User: The target is a Nudix hydrolase domain-containing protein from Herpetosiphon: MQQIPRHIVTVAGGVFNQAGEILLLQSPRGGWEFPGGQVEVGESLPKALAREIFEETGVYATIERLVGVSSNLALGSVNLDFRCLYQAGQLTTSAESLAVEWIEPSQAFNVVQRPAIRARLQTMLNPCPSVSYRAYSVASRELGAAYELHTEHNF

The starting design is a 68-residue minibinder: MREYREENVLAFPILGSGEYLFYVRFPDGSTELLDQEEFRKAYEEQYGEEEYRKAFERLKERFERLRR

Computed backbone of the complex, before any changes:
Amino acid sequence: MQQIPRHIVTVAGGVFNQAGEILLLQSPRGGWEFPGGQVEVGESLPKALAREIFEETGVYATIERLVGVSSNLALGSVNLDFRCLYQAGQLTTSAESLAVEWIEPSQAFNVVQRPAIRARLQTMLNPCPSVSYRAYSVASRELGAAYELHTEHNF
Amino acid sequence: MREYREENVLAFPILGSGEYLFYVRFPDGSTELLDQEEFRKAYEEQYGEEEYRKAFERLKERFERLRR
Repeated sequence: MQQIPRHIVTVAGGVFNQAGEILLLQSPRGGWEFPGGQVEVGESLPKALAREIFEETGVYATIERLVGVSSNLALGSVNLDFRCLYQAGQLTTSAESLAVEWIEPSQAFNVVQRPAIRARLQTMLNPCPSVSYRAYSVASRELGAAYELHTEHNF
Repeated sequence: MREYREENVLAFPILGSGEYLFYVRFPDGSTELLDQEEFRKAYEEQYGEEEYRKAFERLKERFERLRR
């Protein structure tokens, strides 16, 4: 009997307001990052993204486009990054967020510390015309975890 | 058991033009996120197909006003 490959699929959103600020949240262990999370079995990518953004931040957002795909080879995950547009909602925190803030793009790199997130932030802020791809290894989502970039490509 | 009332629903076309997602707030303060087929089924069960069509058109118009 062949083993079925198992991957964790995640989605994350770079949510922008009309002033051009990006929505970031501070996670308990991983520092500042985009709202997002795991896609549940039976859940479409857009539904998962909408659910995670609202649960973590109180925001209702729409998807503008897919901008990035990443493979984390150490954790066996595939992540999809979307640019999103704020539509409504008041910022709130949740069990998964210590703080939720609109951050000016010029300041976003001052607060985002994890290398994998910083790379994806670059794509969120300055997306290529197509989709950016990265393969990397990082063993946990906590601050300080070792990061190794293997491949970087724009399709 | 759960009552889906139009005034407690926000509909968003998550992919621009296309299928909508529906955020529903219930009287007990809880919320539910439904895709379009889930919302259609629940709403039609309570109010019928015609009332669903009318409600959905009004919800779409409300979202368009929100965008302006």

How does it sit?

Advisor: None of these binders has been made or tested, so all structures and binding effects are predictions. Binder strand residues Phe12, Leu21, Tyr23 and Leu33 cover a target helix, from Lys47 to Phe54, and nearby strand residues Tyr60, Thr62 and Gln87. A binder loop carrying Ile14 and Leu15 lies against the target's Pro46 and Ile63, while the binder's helices contribute Glu38 and Phe63.

User: Binder Glu38 forms a salt bridge with target Lys47. Does E38K gain or lose affinity?

Advisor: It loses predicted affinity, and no reliable pose emerges. The mutation probably replaces an attraction with repulsion between two lysines.

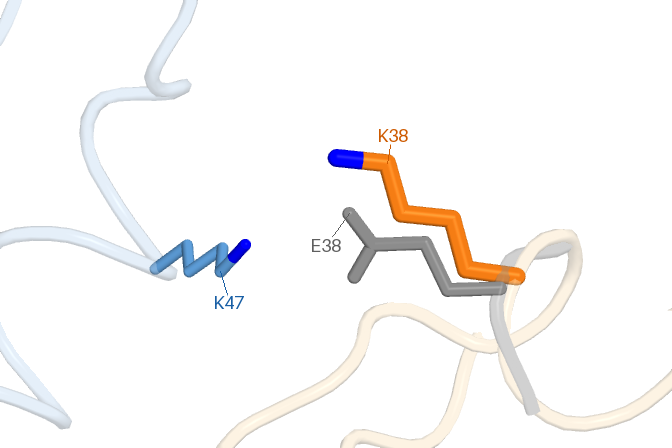
E38K beside target Lys47, with the old side chain gray, the new one orange and target residues blue. In every panel, a dashed line is a polar contact in that particular model; the description keeps to bonds found in a majority of the models.

User: What does E38M do to binding at that same salt bridge?

Advisor: It greatly impairs predicted binding, again leaving the pose uncertain. Methionine is neutral, so losing the negative partner for Lys47 seems damaging even without repulsion.

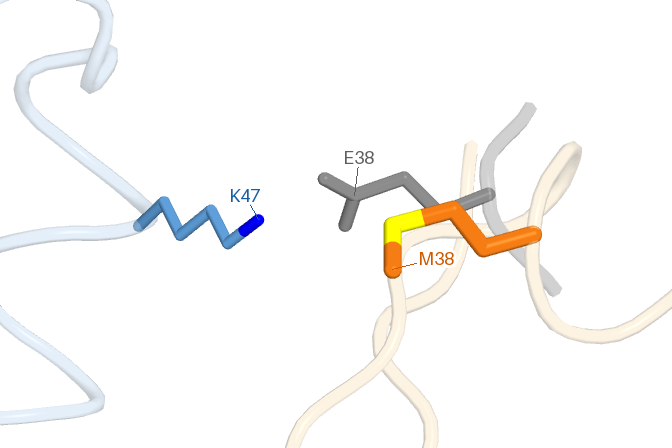
E38M beside target Lys47.

User: Binder Arg67 only grazes target Gln87. If I introduce R67Q, does binding go down?

Advisor: No, it is predicted to go up, making this the current lead. Gln67 hydrogen-bonds to Gln87, and binder Leu15 gains a backbone hydrogen bond with target Ile63. The shorter amide, both donor and acceptor, plausibly suits another glutamine.

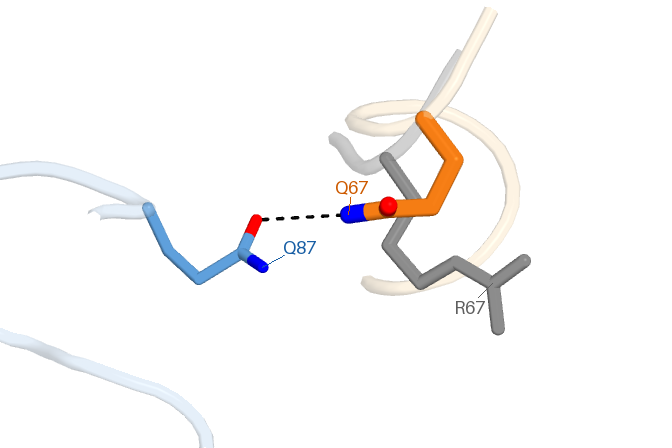
R67Q beside target Gln87.

User: Asp35, in a binder loop, has only marginal contact with target Lys47. Would D35I be a stronger or weaker candidate?

Advisor: Much weaker in the prediction, with no dependable pose. So faint a contact hardly explains that; aspartate may support the loop's shape or supply useful negative charge near Lys47.

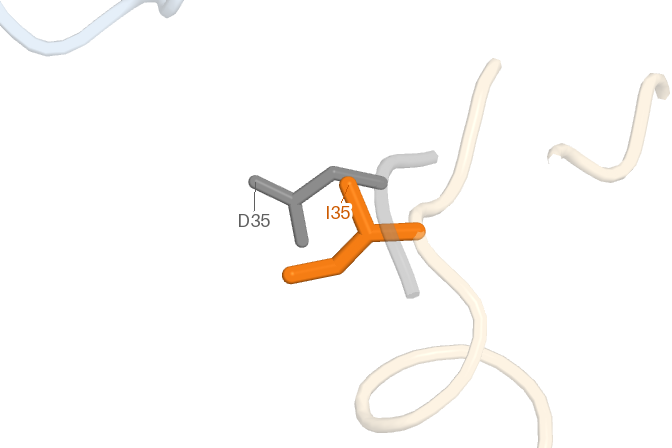
D35I, with no target residue close enough to be drawn.

User: On the binder's strands, Phe12 rests on target Tyr60, Thr62 and Gln87, and Leu21 on Pro46 and Lys47. Does F12Y+L21H outperform the current lead?

Advisor: No, it is predicted to underperform badly and has no clear placement. Both mutations add polarity to packing surfaces, which may be costly, but their effects cannot be separated.

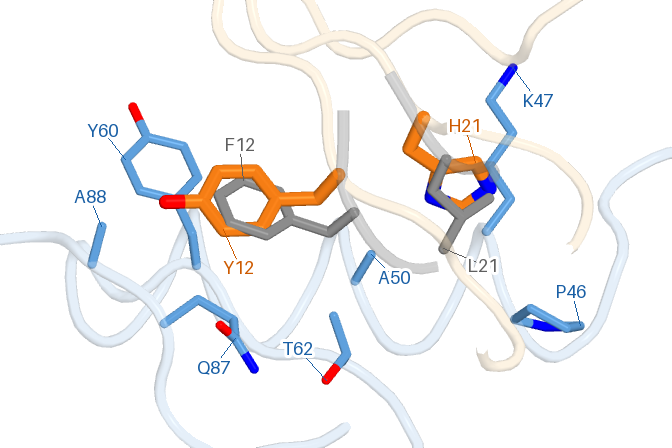
F12Y+L21H with target Pro46, Lys47, Ala50, Tyr60, Thr62, Gln87 and Ala88.

User: Tyr23, on the binder's second strand, lies against target Phe54 and Tyr60. Briefly: Y23L and binding?

Advisor: A severe predicted impairment, without a trustworthy pose. Leucine lacks both the ring and the hydroxyl, and either could matter beside these aromatic residues.

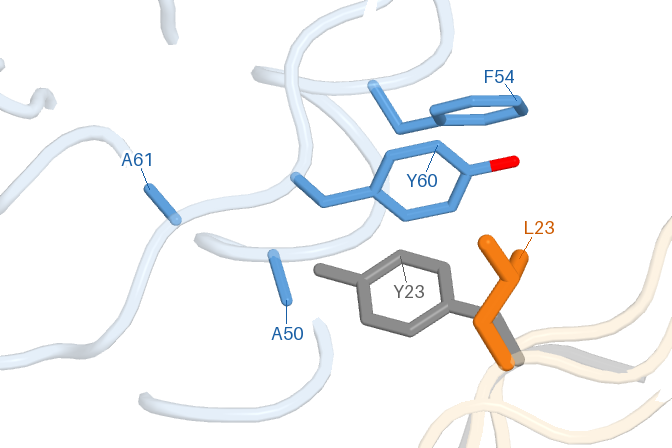
Y23L laid onto the earlier design's pose, near target Ala50, Phe54, Tyr60 and Ala61.

User: Binder loop residue Tyr4 has no lasting target contact, and Thr31, on the third strand, touches target Phe54. Does Y4F+T31I gain or lose affinity?

Advisor: It gains predicted affinity and becomes the current lead. Ile31 keeps the Phe54 contact, while Phe4 stays off the interface. Target Thr62 now meets binder Leu15 instead of Phe12 and Phe63, and binder Leu33 loses target Arg51. A more hydrophobic partner for Phe54 is a plausible reason, though neither mutation is isolated.

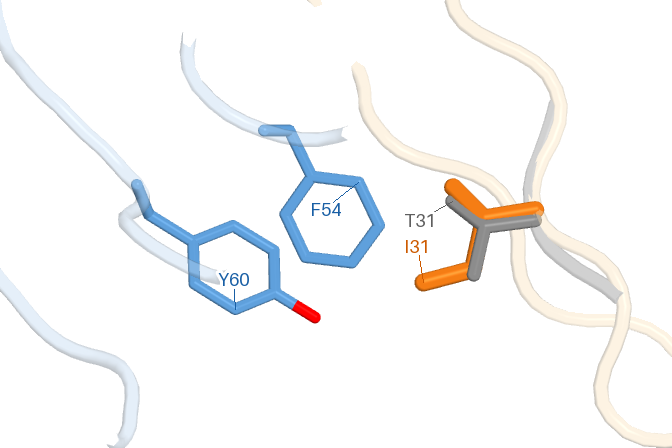
T31I near target Phe54 and Tyr60.

User: What does Y23F do to binding, given binder Tyr23's contacts with target Phe54 and Tyr60?

Advisor: It sharply impairs modelled binding, and the pose is unresolved. The ring remains, which suggests that the hydroxyl matters, although the contacts show no target partner for it.

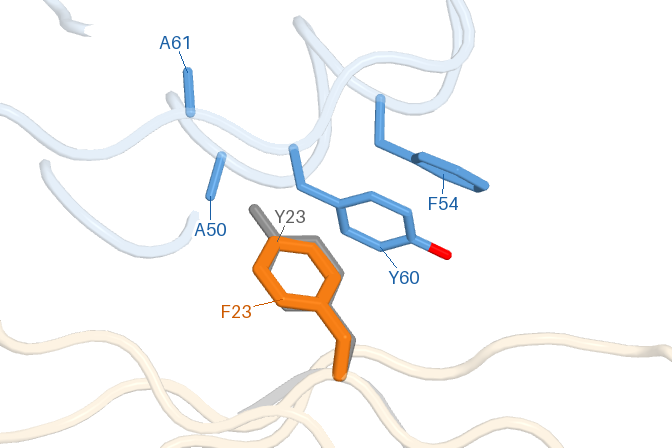
Y23F near target Ala50, Phe54, Tyr60 and Ala61.

User: Phe63, on the binder's second helix, leans on target Gln87. If I introduce F63D, does binding go down?

Advisor: Yes, it is predicted to drop. Asp63 holds no consistent target contact, and binder Leu21 loses Lys47, though Leu33 regains Arg51. A short, charged side chain probably cannot replace the ring's packing.

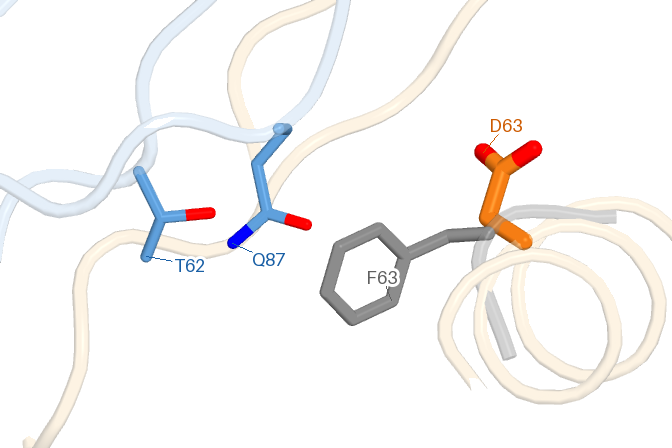
F63D near target Thr62 and Gln87.

User: Binder Gln67 hydrogen-bonds to target Gln87. Would Q67L be stronger or weaker?

Advisor: Weaker, the prediction suggests. Leu67 merely brushes Gln87, and although binder Leu33 recovers Arg51, that seems not to offset the lost hydrogen bond.

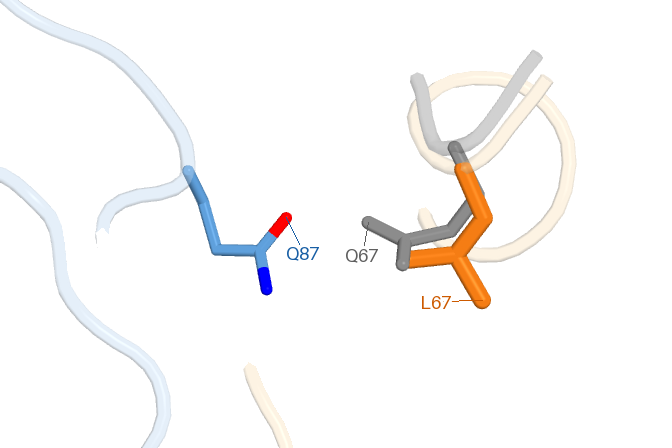
Q67L beside target Gln87.

User: Binder Leu15 touches target Thr62 and Glu64 and bonds to Ile63 through its backbone, while binder Phe63 meets Gln87. Does L15K+F63I outperform the current lead?

Advisor: No, it falls far short in the prediction. Lys15 keeps the backbone bond and Glu64 contact and adds a salt bridge to Glu64, while Leu33 regains Arg51. However, position 15 loses Thr62, and the binder's new Ile63 makes no stable target contact. The lost packing may outweigh the charge pair, but either mutation could be responsible.

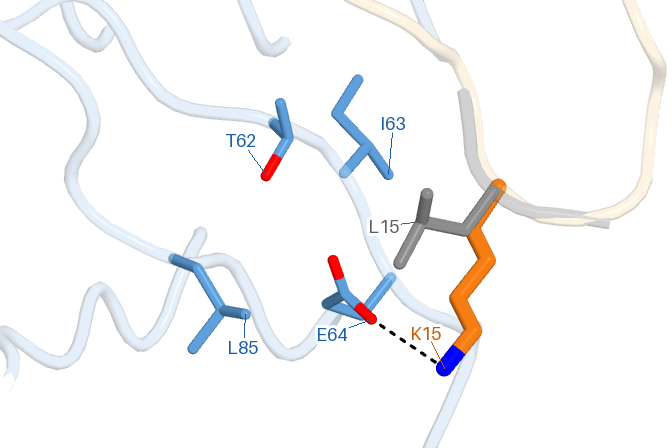
L15K near target Thr62, Ile63, Glu64 and Leu85.

User: Binder Tyr23 contacts target Phe54 and Tyr60, and Glu38 pairs with Lys47. Briefly: Y23L+E38W and binding?

Advisor: Heavily impaired in the prediction, with no settled pose. Y23L was already harmful on an earlier lead, and tryptophan cannot form the salt bridge, so both may contribute.

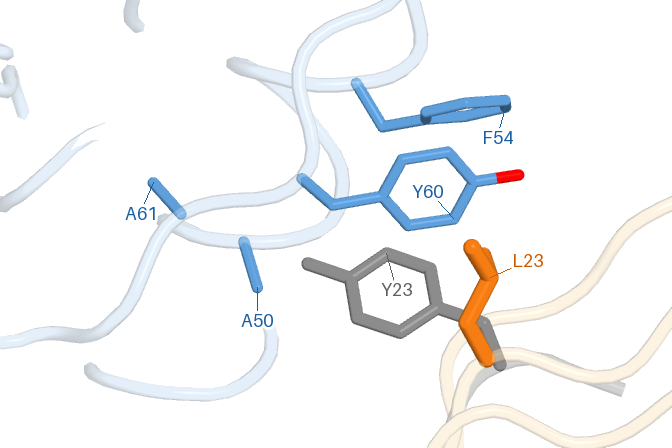
Y23L laid onto the earlier design's pose, beside target Ala50, Phe54, Tyr60 and Ala61.

User: Binder Tyr23 and Ile31 both touch target Phe54, and Tyr23 also meets Tyr60. Does Y23F+I31A gain or lose affinity?

Advisor: It loses a great deal of predicted affinity and cannot be placed reliably. Alanine offers Phe54 less surface, but Y23F alone does similar damage, so this says little about position 31.

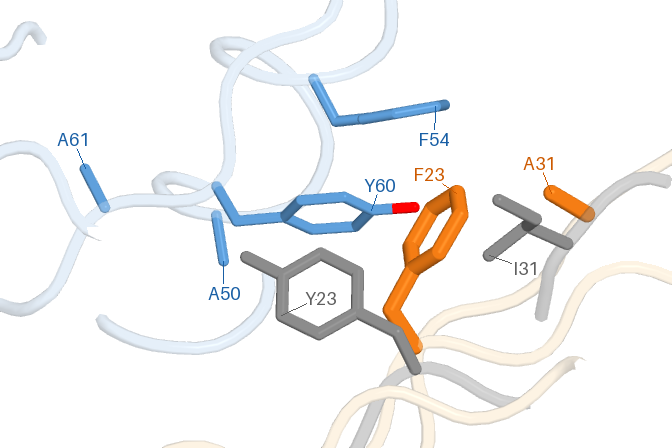
Y23F+I31A near target Ala50, Phe54, Tyr60 and Ala61.

User: Phe12, on the binder's first strand, now touches target Tyr60 and Gln87. What does F12L do to binding?

Advisor: It greatly enhances predicted binding, and this becomes the current lead. Leu12 keeps both contacts and adds target Ala61. Binder Arg25 gains a hydrogen bond to Tyr60, and Leu33 meets Arg51 again. A smaller, still hydrophobic side chain may let the surfaces fit more closely.

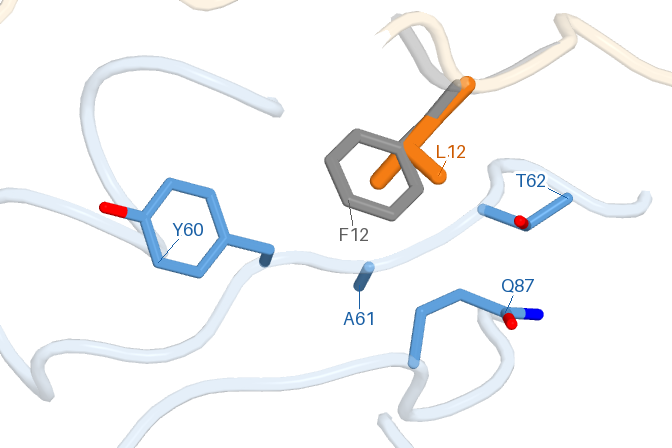
F12L with target Tyr60, Ala61, Thr62 and Gln87.

User: Binder Leu21 sits against target Pro46 and Lys47. If I introduce L21F, does binding go down?

Advisor: Yes, computed binding drops. Phe21 contacts target Ala50 and Ile63 instead, and Arg25's hydrogen bond to Tyr60 disappears. The larger ring may disturb the fit across the sheet.

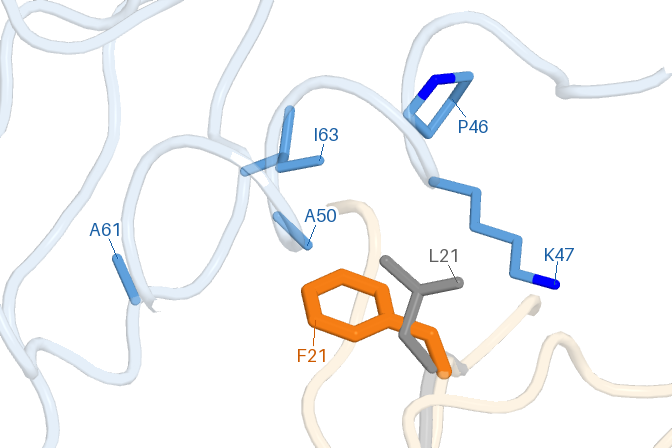
L21F among target Pro46, Lys47, Ala50, Ala61 and Ile63.

User: In the current lead, binder Tyr23 touches just target Tyr60. Would Y23F be stronger or weaker here?

Advisor: Far weaker, by prediction. Phe23 contacts both Phe54 and Tyr60, yet Arg25 loses its hydrogen bond to Tyr60. The hydroxyl may help organize this patch, and extra ring contact apparently does not compensate.

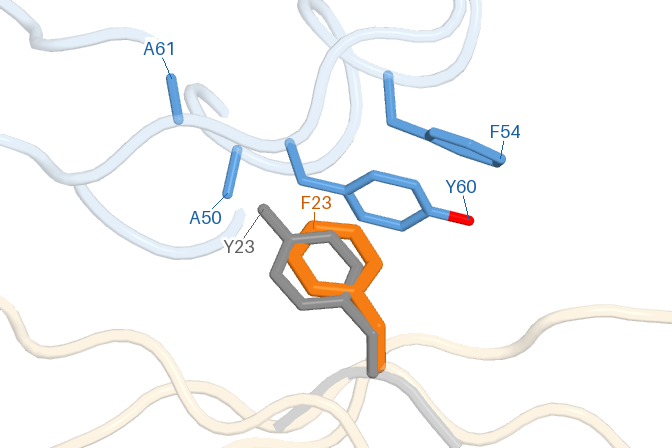
Y23F beside target Ala50, Phe54, Tyr60 and Ala61.

User: Binder Leu12 nestles against target Tyr60, Ala61 and Gln87. Does L12K outperform the current lead?

Advisor: No, it is predicted to do much worse, with no convincing pose. Lysine probably puts an unpaired charge into a site suited to compact hydrophobic packing.

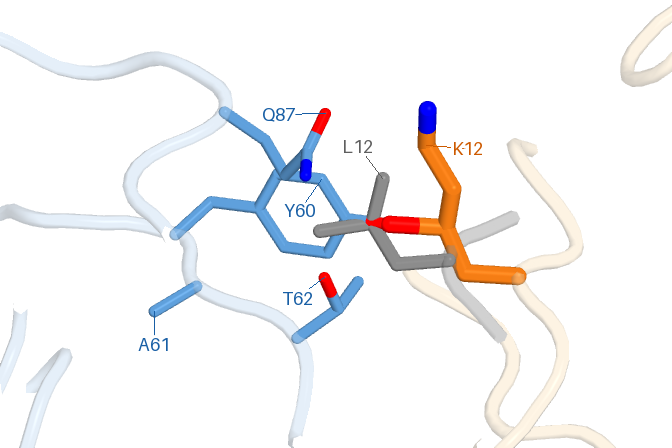
L12K near target Tyr60, Ala61, Thr62 and Gln87.

User: Binder Leu15 contacts target Thr62, Glu64 and the Ile63 backbone, and strand residue Arg25 hydrogen-bonds to Tyr60. Briefly: L15I+R25Y and binding?

Advisor: Essentially no predicted effect, so the current lead stays. Ile15 keeps the backbone bond and Glu64 contact, trading Thr62 for packing against Ile63. Tyr25 both hydrogen-bonds to Tyr60 and rests against it. Each seems to preserve the old role, though opposing effects could cancel.

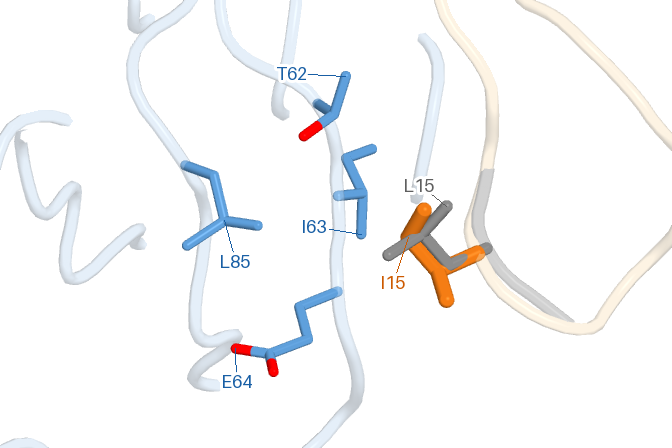
L15I near target Thr62, Ile63, Glu64 and Leu85.

User: Which design is best overall?

Advisor: The one carrying Y4F+F12L+T31I+R67Q: MREFREENVLALPILGSGEYLFYVRFPDGSIELLDQEEFRKAYEEQYGEEEYRKAFERLKERFERLQR

It is predicted to bind far better than the start, and its interface is modelled with confidence.

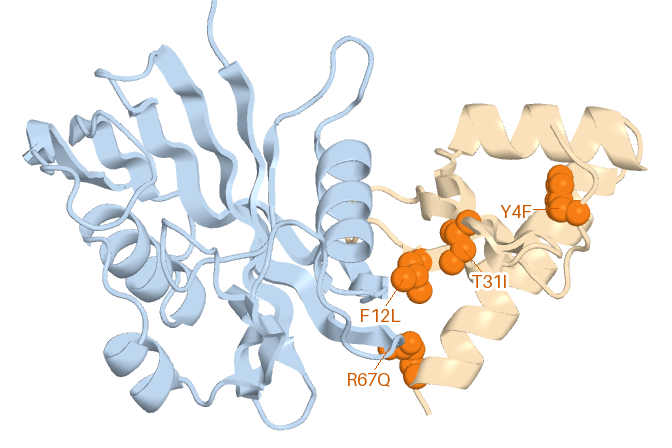
The final complex, with the target pale blue, the binder pale orange and side chains that differ from the start as orange spheres.

User: What does this target want from a binder?

Advisor: The predictions favor a largely hydrophobic sheet with well-placed polar partners. Around target Tyr60, they favor leucine at binder position 12, tyrosine at 23 and a hydrogen-bonding side chain at 25. Along the target helix, binder Leu21 and Leu33 provide packing, with Ile31 against Phe54, though that isoleucine's benefit appears only alongside Y4F.

Target Lys47 favors the negative charge of binder Glu38, and target Gln87 favors the amide of Gln67. Binder position 15 supplies a backbone bond to target Ile63 and appears to accept leucine or isoleucine. Binder Asp35 and Phe63 also seem worth keeping, despite little direct contact in the final design.

The predictions argue against lysine at 12, a bulky ring at 12 or 21, losing the Tyr23 hydroxyl, and neutralizing or reversing the charge at 38.